A binder for this CoA-binding domain-containing protein has to grip a surface made largely of loops, with short stretches of helix among them. Prolines and hydrophobic side chains lie beside charged groups and backbone peptides, so the problem is to bury the nonpolar parts without leaving the polar ones short of partners. None of the structures or effects described here is measured; all are computed.

The target sequence is MQQAIKKTFLSSPAFAVVGASKDQSKWGTKVLQWYKARDYKVTPVHPVEPELEGIPAVKTLADLPNPSQTSVSVITPAPITLKLLQQAKELNVPALWLQPGTFDNDVTSFIETSGLKDRVIYGGHQCILVEGDGIRSNL

The starting design, a 79-residue helical minibinder, is EDEELEILAMAMFAVQILADARDSDDEESRRFTRRALRKYYRYYRRRVGGPSNGDSEKAKELRDLLAEAFSQLAKFSEQ

Predicted complex (target, then binder):
């Protein structure tokens, strides 16, 4: 099940990263760099910064050019992750990848009770920086 | 095969998110660090194990960084 969601995730025409910053040592920034290095169409989502990694940012998921065709990488504390999932459900975001450390029981319960289970990669501490290239090679 | 290094990298990812939540202006995020620290520590400690003579230099460095990071987070969560 999760492997099929990972293939769906990376098949999207556009991507977003929530949790990047200007700090080059932060893992969210490394995820944004991962997309950029592979020439993906990626948009950082940040409440304040107008630009990250040379790419114009938007303030919310709703501000993405086409949220329903954008897969979202999440690198945020669980309370923020929960709010993002609520927005992503309403915007019909096709897939989300929750990086290690981004979920708790409230997040997991929401995924499982709100109809998102087949669109969200969560649990087991799954990481795009580890698995992403393997999935790409099998698309 | 660098499965051990991959697990250590995932642990560093989780630790950084806990640290960011600890330092957040958002009280709910700070409470998240207190709730999640023990669970994440146990999960990753069991998967990465303790130091061993077989560790590569990089694995040893990552284990040391993880131990220090969890120690700092533990001090926060006890307050």
């Amino acid at each position: 099940m999760q492997q099929a969601i990972k293939k769906t995730f990376l098949s999207s025409p556009a991507f977003a990263v929530v949790g990047a910053s200007k700090d080059q040592s932060k893992w969210g920034t490394k995820v944004l760099q991962w997309y950029k290095a592979r020439d993906y169409k990626v948009t950082p989502v940040h409440p304040v910064e107008p630009e990250l990694e040379g790419i114009p940012a938007v303030k919310t998921l709703a501000d993405l050019p086409n949220p329903s065709q954008t897969s979202v990488s999440v690198i945020t504390p669980a309370p923020i992750t929960l709010k993002l999932l609520q927005q992503a459900k309403e915007l019909n975001v096709p897939a989300l990848w929750l990086q290690p450390g981004t979920f708790d029981n409230d997040v997991t319960s929401f995924i499982e009770t709100s109809g998102l289970k087949d669109r969200v990669i969560y649990g087991g501490h799954q990481c795009i920086l580890v698995e992403g290239d393997g999935i790409r090679s099998n698309l | 095969e660098d499965e051990e290094l991959e697990i250590l990298a995932m642990a560093m990812f989780a630790v950084q998110i806990l640290a960011d939540a600890r330092d957040s202006d958002d009280e709910e995020s700070r409470r998240f660090t207190r709730r999640a620290l023990r669970k994440y520590y146990r999960y990753y400690r069991r998967r990465v194990g303790g130091p061993s003579n077989g560790d590569s230099e990089k694995a040893k460095e990552l284990r040391d960084l993880l131990a220090e990071a969890f120690s700092q987070l533990a001090k926060f969560s006890e307050q």

This design has no reliably placed complex. Each mutant is built on the current lead, initially the starting design, and compared with it.

The first mutant, K39L in the binder's second helix, weakens the modelled interaction. A charged side chain becomes hydrophobic, but neither version docks convincingly, so the comparison is uncertain and has no structural explanation.

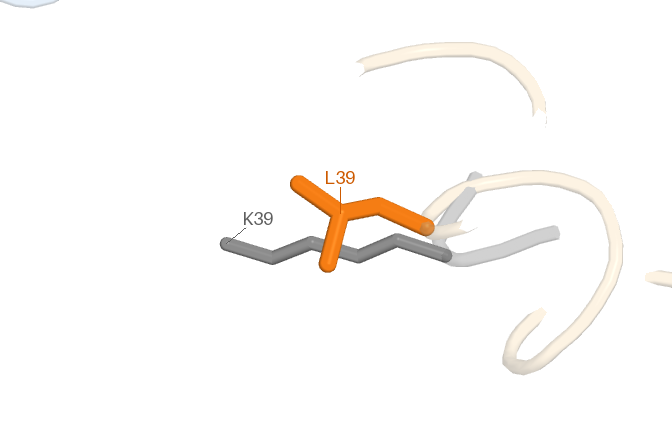
K39L, with the old binder laid onto the new pose and no target residue near enough to draw; close-ups show old side chains in gray, new ones in orange and target residues in blue. In every panel, a dashed line is a polar contact in that particular model; the discussion ignores those that don't recur across predictions.

With Q16V + F32Y, the modelled interaction is weaker. The first helix loses an amide and the second gains a hydroxyl. The placement stays doubtful, and the two effects cannot be separated.

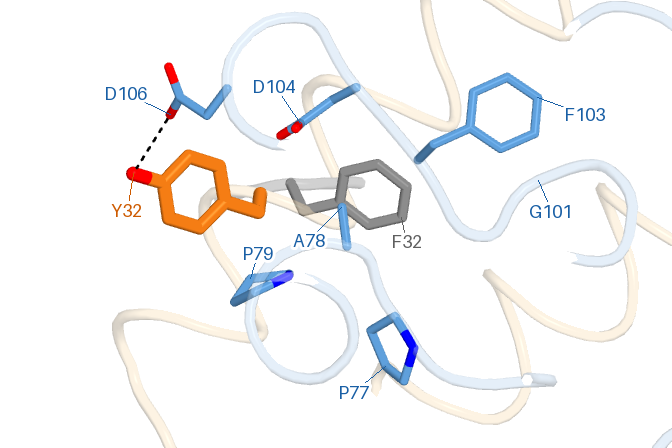
F32Y with target P77, A78, P79, G101, F103, D104 and D106.

Q16K alone also gives a weaker modelled interaction. Lysine adds a positive charge and cannot accept hydrogen bonds as glutamine does, but there is no trustworthy complex in which to judge either change.

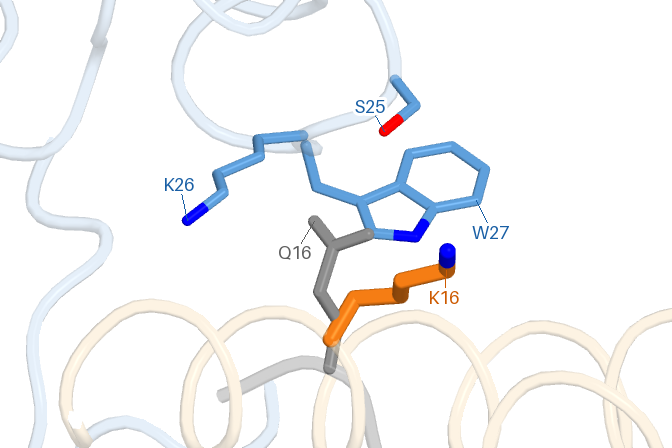
Q16K with target S25, K26 and W27.

Next is I17Y, and the modelled interaction weakens. A long aromatic side chain replaces a compact one in the first helix, and the binder still finds no definite seat.

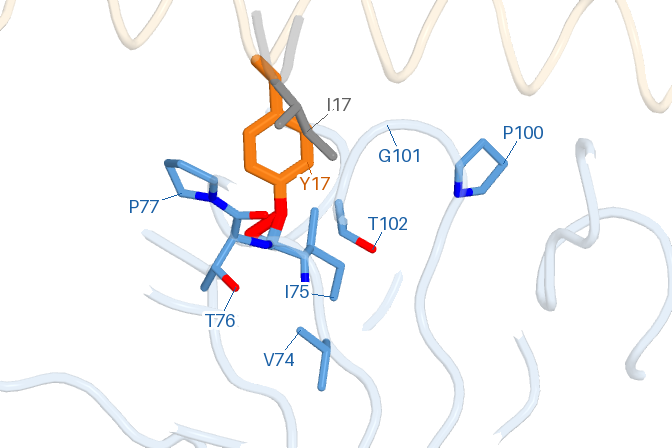
I17Y with target V74 to P77 and P100 to T102.

E28L makes the modelled interaction weaker. Trading an acid for leucine offers more nonpolar surface on the second helix, yet no dependable contacts emerge.

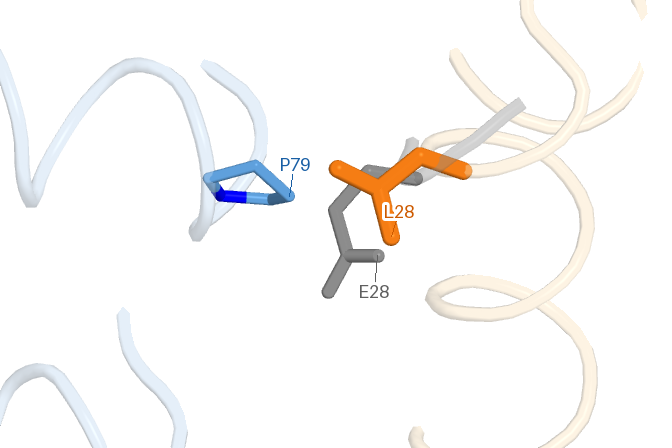
E28L with target P79.

For F13L + S29A, the result is a weaker modelled interaction. The pair removes a ring from the first helix and a hydroxyl from the second, leaving the docking unresolved.

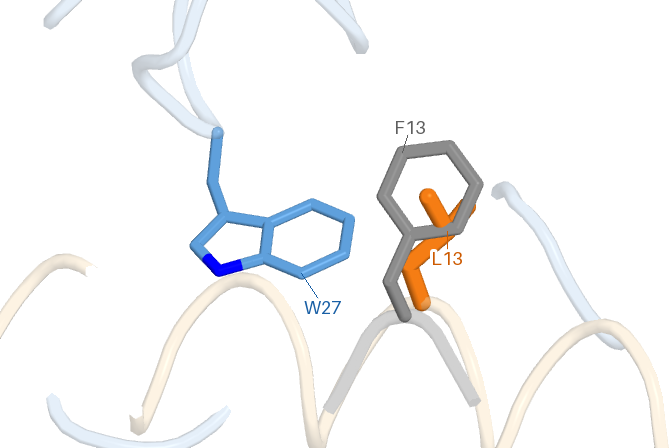
F13L with target W27, the old binder laid onto the new pose.

F13D weakens the modelled interaction too. Aspartate would be costly to bury, but without a credible pose that is only conjecture. The starting design remains the current lead.

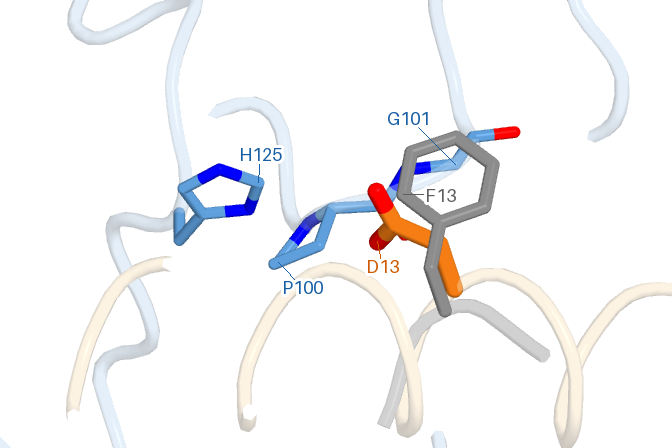
F13D with target P100, G101 and H125.

With E1M + A9I, the modelled interaction becomes much stronger. The binder now has a defined pose: I9, in its first helix, rests against target W27, while the N-terminal M1 grazes target L129. Isoleucine offers the indole more hydrophobic surface than alanine can, which plausibly helps seat the helix, although this mutant cannot divide the credit. Both mutations go forward in the current lead.

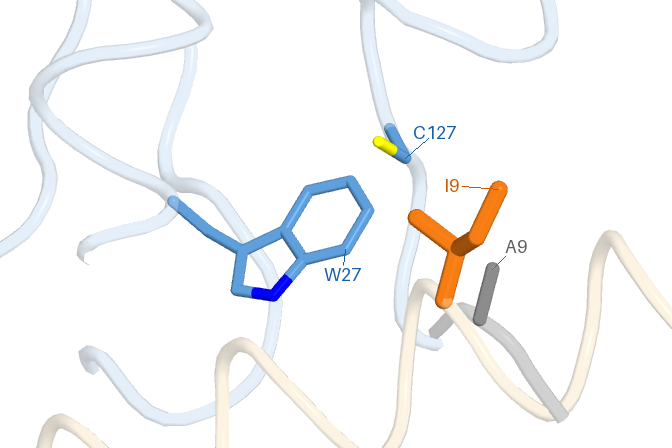
A9I with target W27 and C127.

A21G + K39R gives a weaker modelled interaction. Binder A21 lies against target P77, which glycine hardly reaches, and arginine loses the faint contact of K39 with target N105. Binder I17 gains target T102, but binder Y40 leaves target H125. Losing a methyl group and some helix stability could explain the decline, though the arginine may contribute.

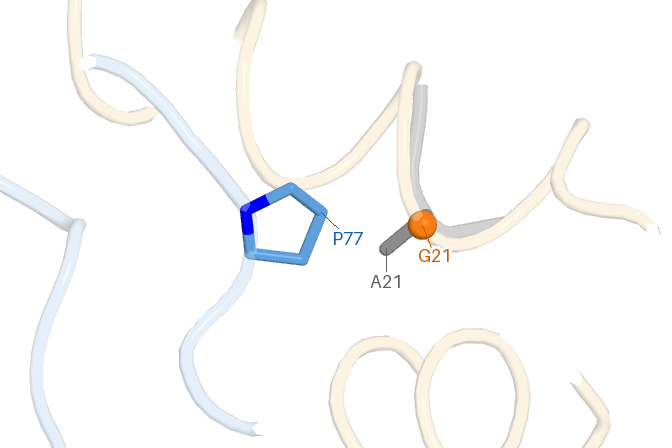
A21G with target P77.

The mutant F32S + K58E has a far weaker modelled interaction. In the current lead, binder F32 covers target P77, A78 and P79; serine only brushes target D104, and binder E28 also slips off P79. Position 58, in the third helix, makes no lasting contact with either charge. Aromatic rings pack well against prolines, so the missing phenyl group is the likelier cause.

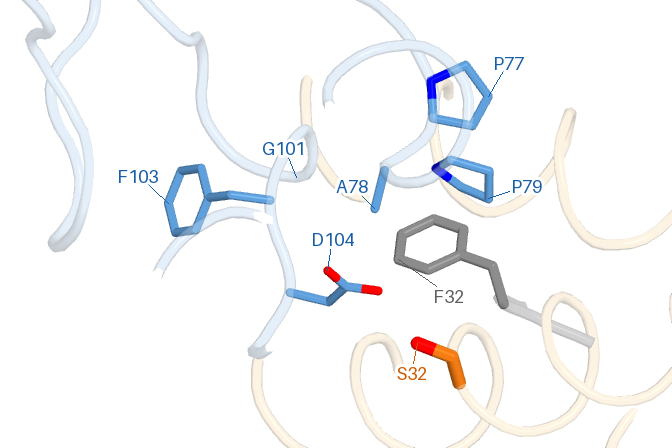
F32S with target P77 to P79, G101, F103 and D104.

Under I17L + D55T, the modelled interaction weakens sharply. Binder I17 fits against target I75, P77 and G101. Leucine keeps I75 and G101 but exchanges P77 for T76 and T102, while loop position 55 stays off the interface. A new salt bridge joins binder R35 to target D104, and binder Y40 loses target H125. Leucine's different branching may shift the fit, but an indirect effect of D55T remains possible.

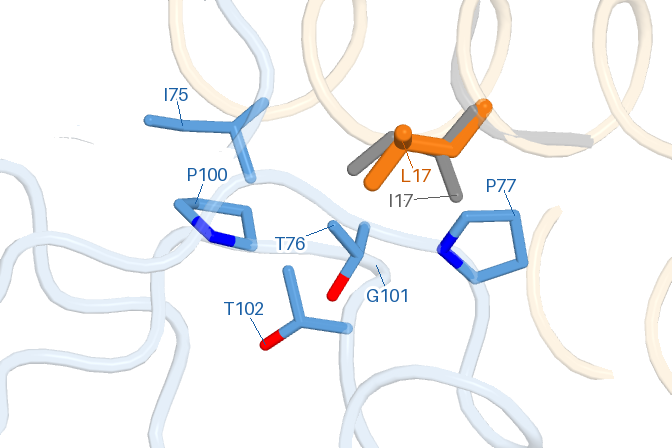
I17L with target I75 to P77 and P100 to T102.

S29I makes the modelled interaction much weaker. The binder's serine only skims target P79, whereas isoleucine packs against P77, P79 and I80. These added contacts do not explain the loss; perhaps the bulk disturbs the way neighbouring side chains sit on the prolines.

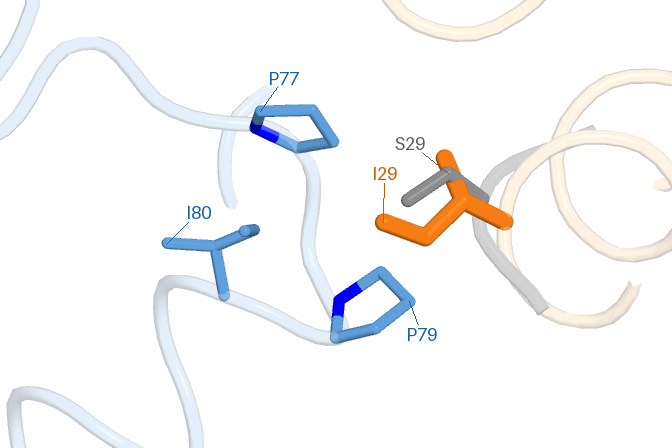
S29I with target P77, P79 and I80.

M10P strengthens the modelled interaction greatly. Proline touches the same target residues as methionine: P100, H125, C127 and V130. The differences lie around it, as binder M1 settles on target V130, I7 on H125 and I9 on L129, while target H125 gives up its packing with binder Y40 and its hydrogen bond with binder Y44. Proline usually disrupts a helix, but here its compact ring may let the start of the first helix lie closer to the target. The current lead now carries E1M + A9I + M10P.

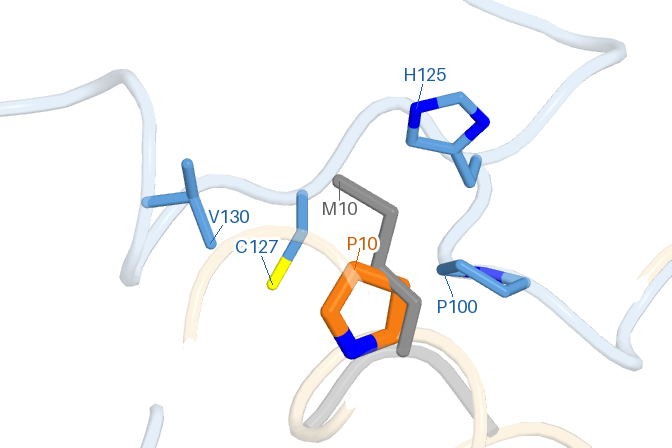
M10P with target P100, H125, C127 and V130.

With A14L + Y44F, the modelled interaction gets weaker. Binder A14 sits snugly on target P100, yet the larger leucine makes only glancing contact with P100 and G101. Phenylalanine loses the packing of Y44 on target H125. Binder I7 also leaves H125, and binder Y40 loses both its packing and its backbone hydrogen bond at target G101. Leucine may be propping the surfaces apart, though the missing hydroxyl could matter as well.

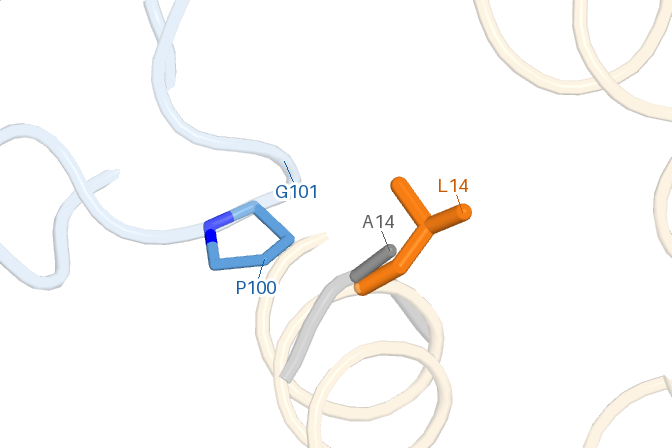
A14L with target P100 and G101.

F13W leaves the modelled interaction far weaker. Binder F13 occupies a pocket lined by target W27, V31, I75, Q99, P100, C127 and L129, and with tryptophan the complex no longer has a reliable pose. The pocket appears to fit a phenyl ring too closely to admit an indole.

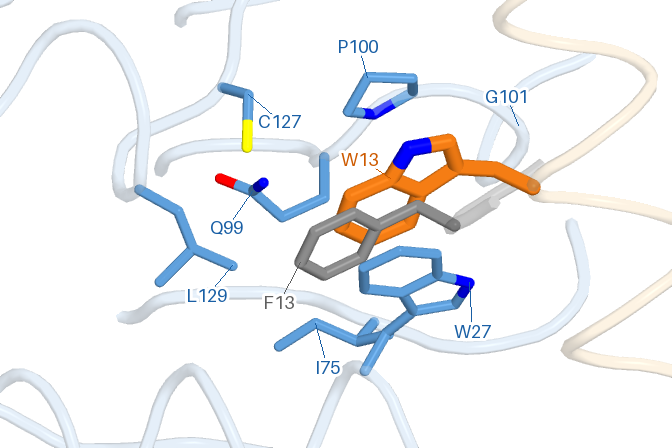
F13W with target W27, I75, Q99 to G101, C127 and L129.

Reverting one position, I9A, produces a much weaker modelled interaction. Alanine still meets target W27 but no longer reaches L129. With M1 and P10 unchanged, this isolates the value of the isoleucine, which probably comes from spanning both hydrophobic side chains.

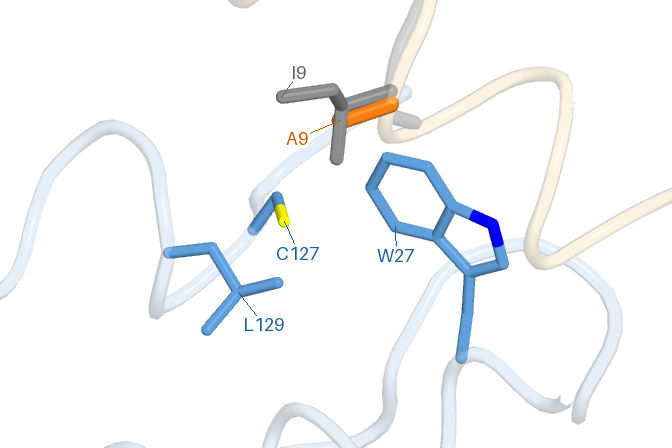
I9A with target W27, C127 and L129.

I17T + L62Y leaves the modelled interaction essentially unchanged. Threonine retains target P77 and G101 but loses I75, and tyrosine in the third helix leans on target W27 as leucine does. Threonine shares isoleucine's beta branch, which may preserve the fit, although opposing effects could be cancelling. The current lead is kept.

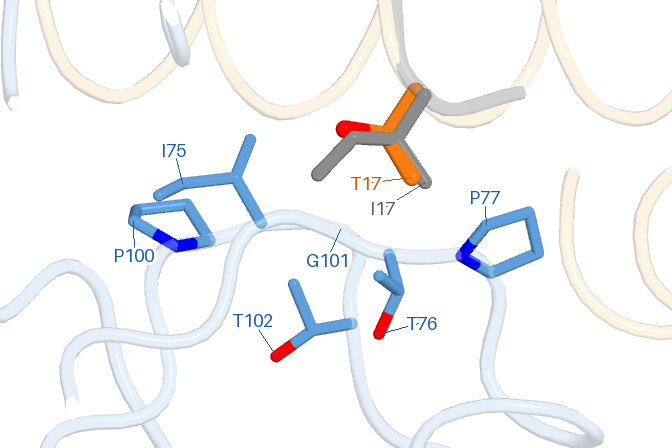
I17T with target I75 to P77 and P100 to T102.

With I9K + L62T, the modelled interaction is much weaker. Lysine touches target W27 and V130 but gives up L129, and threonine loses hold of W27. Binder P10 also loses target V130, while target H125 loses its backbone hydrogen bond with binder Y43 and its packing with binder Y44. A charge in a hydrophobic patch and reduced cover for the indole are both plausible causes.

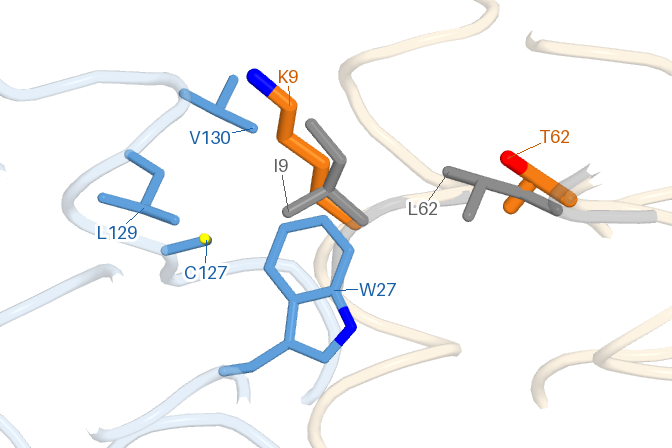
I9K + L62T with target W27, C127, L129 and V130.

The best design overall is E1M + A9I + M10P, with a confidently predicted interface and a far stronger modelled interaction than the start: MDEELEILIPAMFAVQILADARDSDDEESRRFTRRALRKYYRYYRRRVGGPSNGDSEKAKELRDLLAEAFSQLAKFSEQ

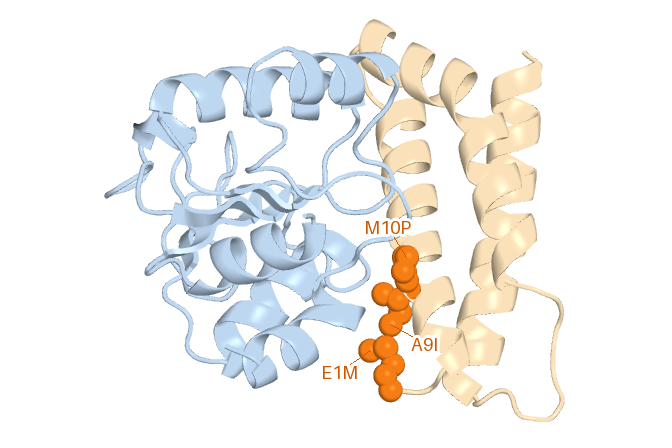
The final complex, with the target in pale blue, the binder in pale orange and side chains that differ from the start as orange spheres.

The predictions favor a binder whose first helix carries a closely fitted hydrophobic core. Phenylalanine at 13 fills the central pocket, isoleucine at 9 spans target W27 and L129, and proline at 10 lies among target P100, H125, C127 and V130. Binder M12 and L62 add cover for W27. Small residues at 14 and 21, a beta-branched one at 17 and an aromatic at 32 appear to suit the target's proline-bearing loops, though that evidence comes from paired mutations.

Around this core, the model places polar partners. Binder Q16 hydrogen-bonds to the backbone of target S25 and W27, and binder D20 forms a salt bridge with target K26. Binder Y40 bonds to the backbone of target G101 and F103, and binder Y43 to target H125.

The predictions most clearly disfavor tryptophan at 13, alanine at 9 and isoleucine at 29, and, less directly, lysine at 9, leucine at 14 or 17, and serine at 32. On this target they reward side chains of the right size and shape more than added hydrophobic bulk.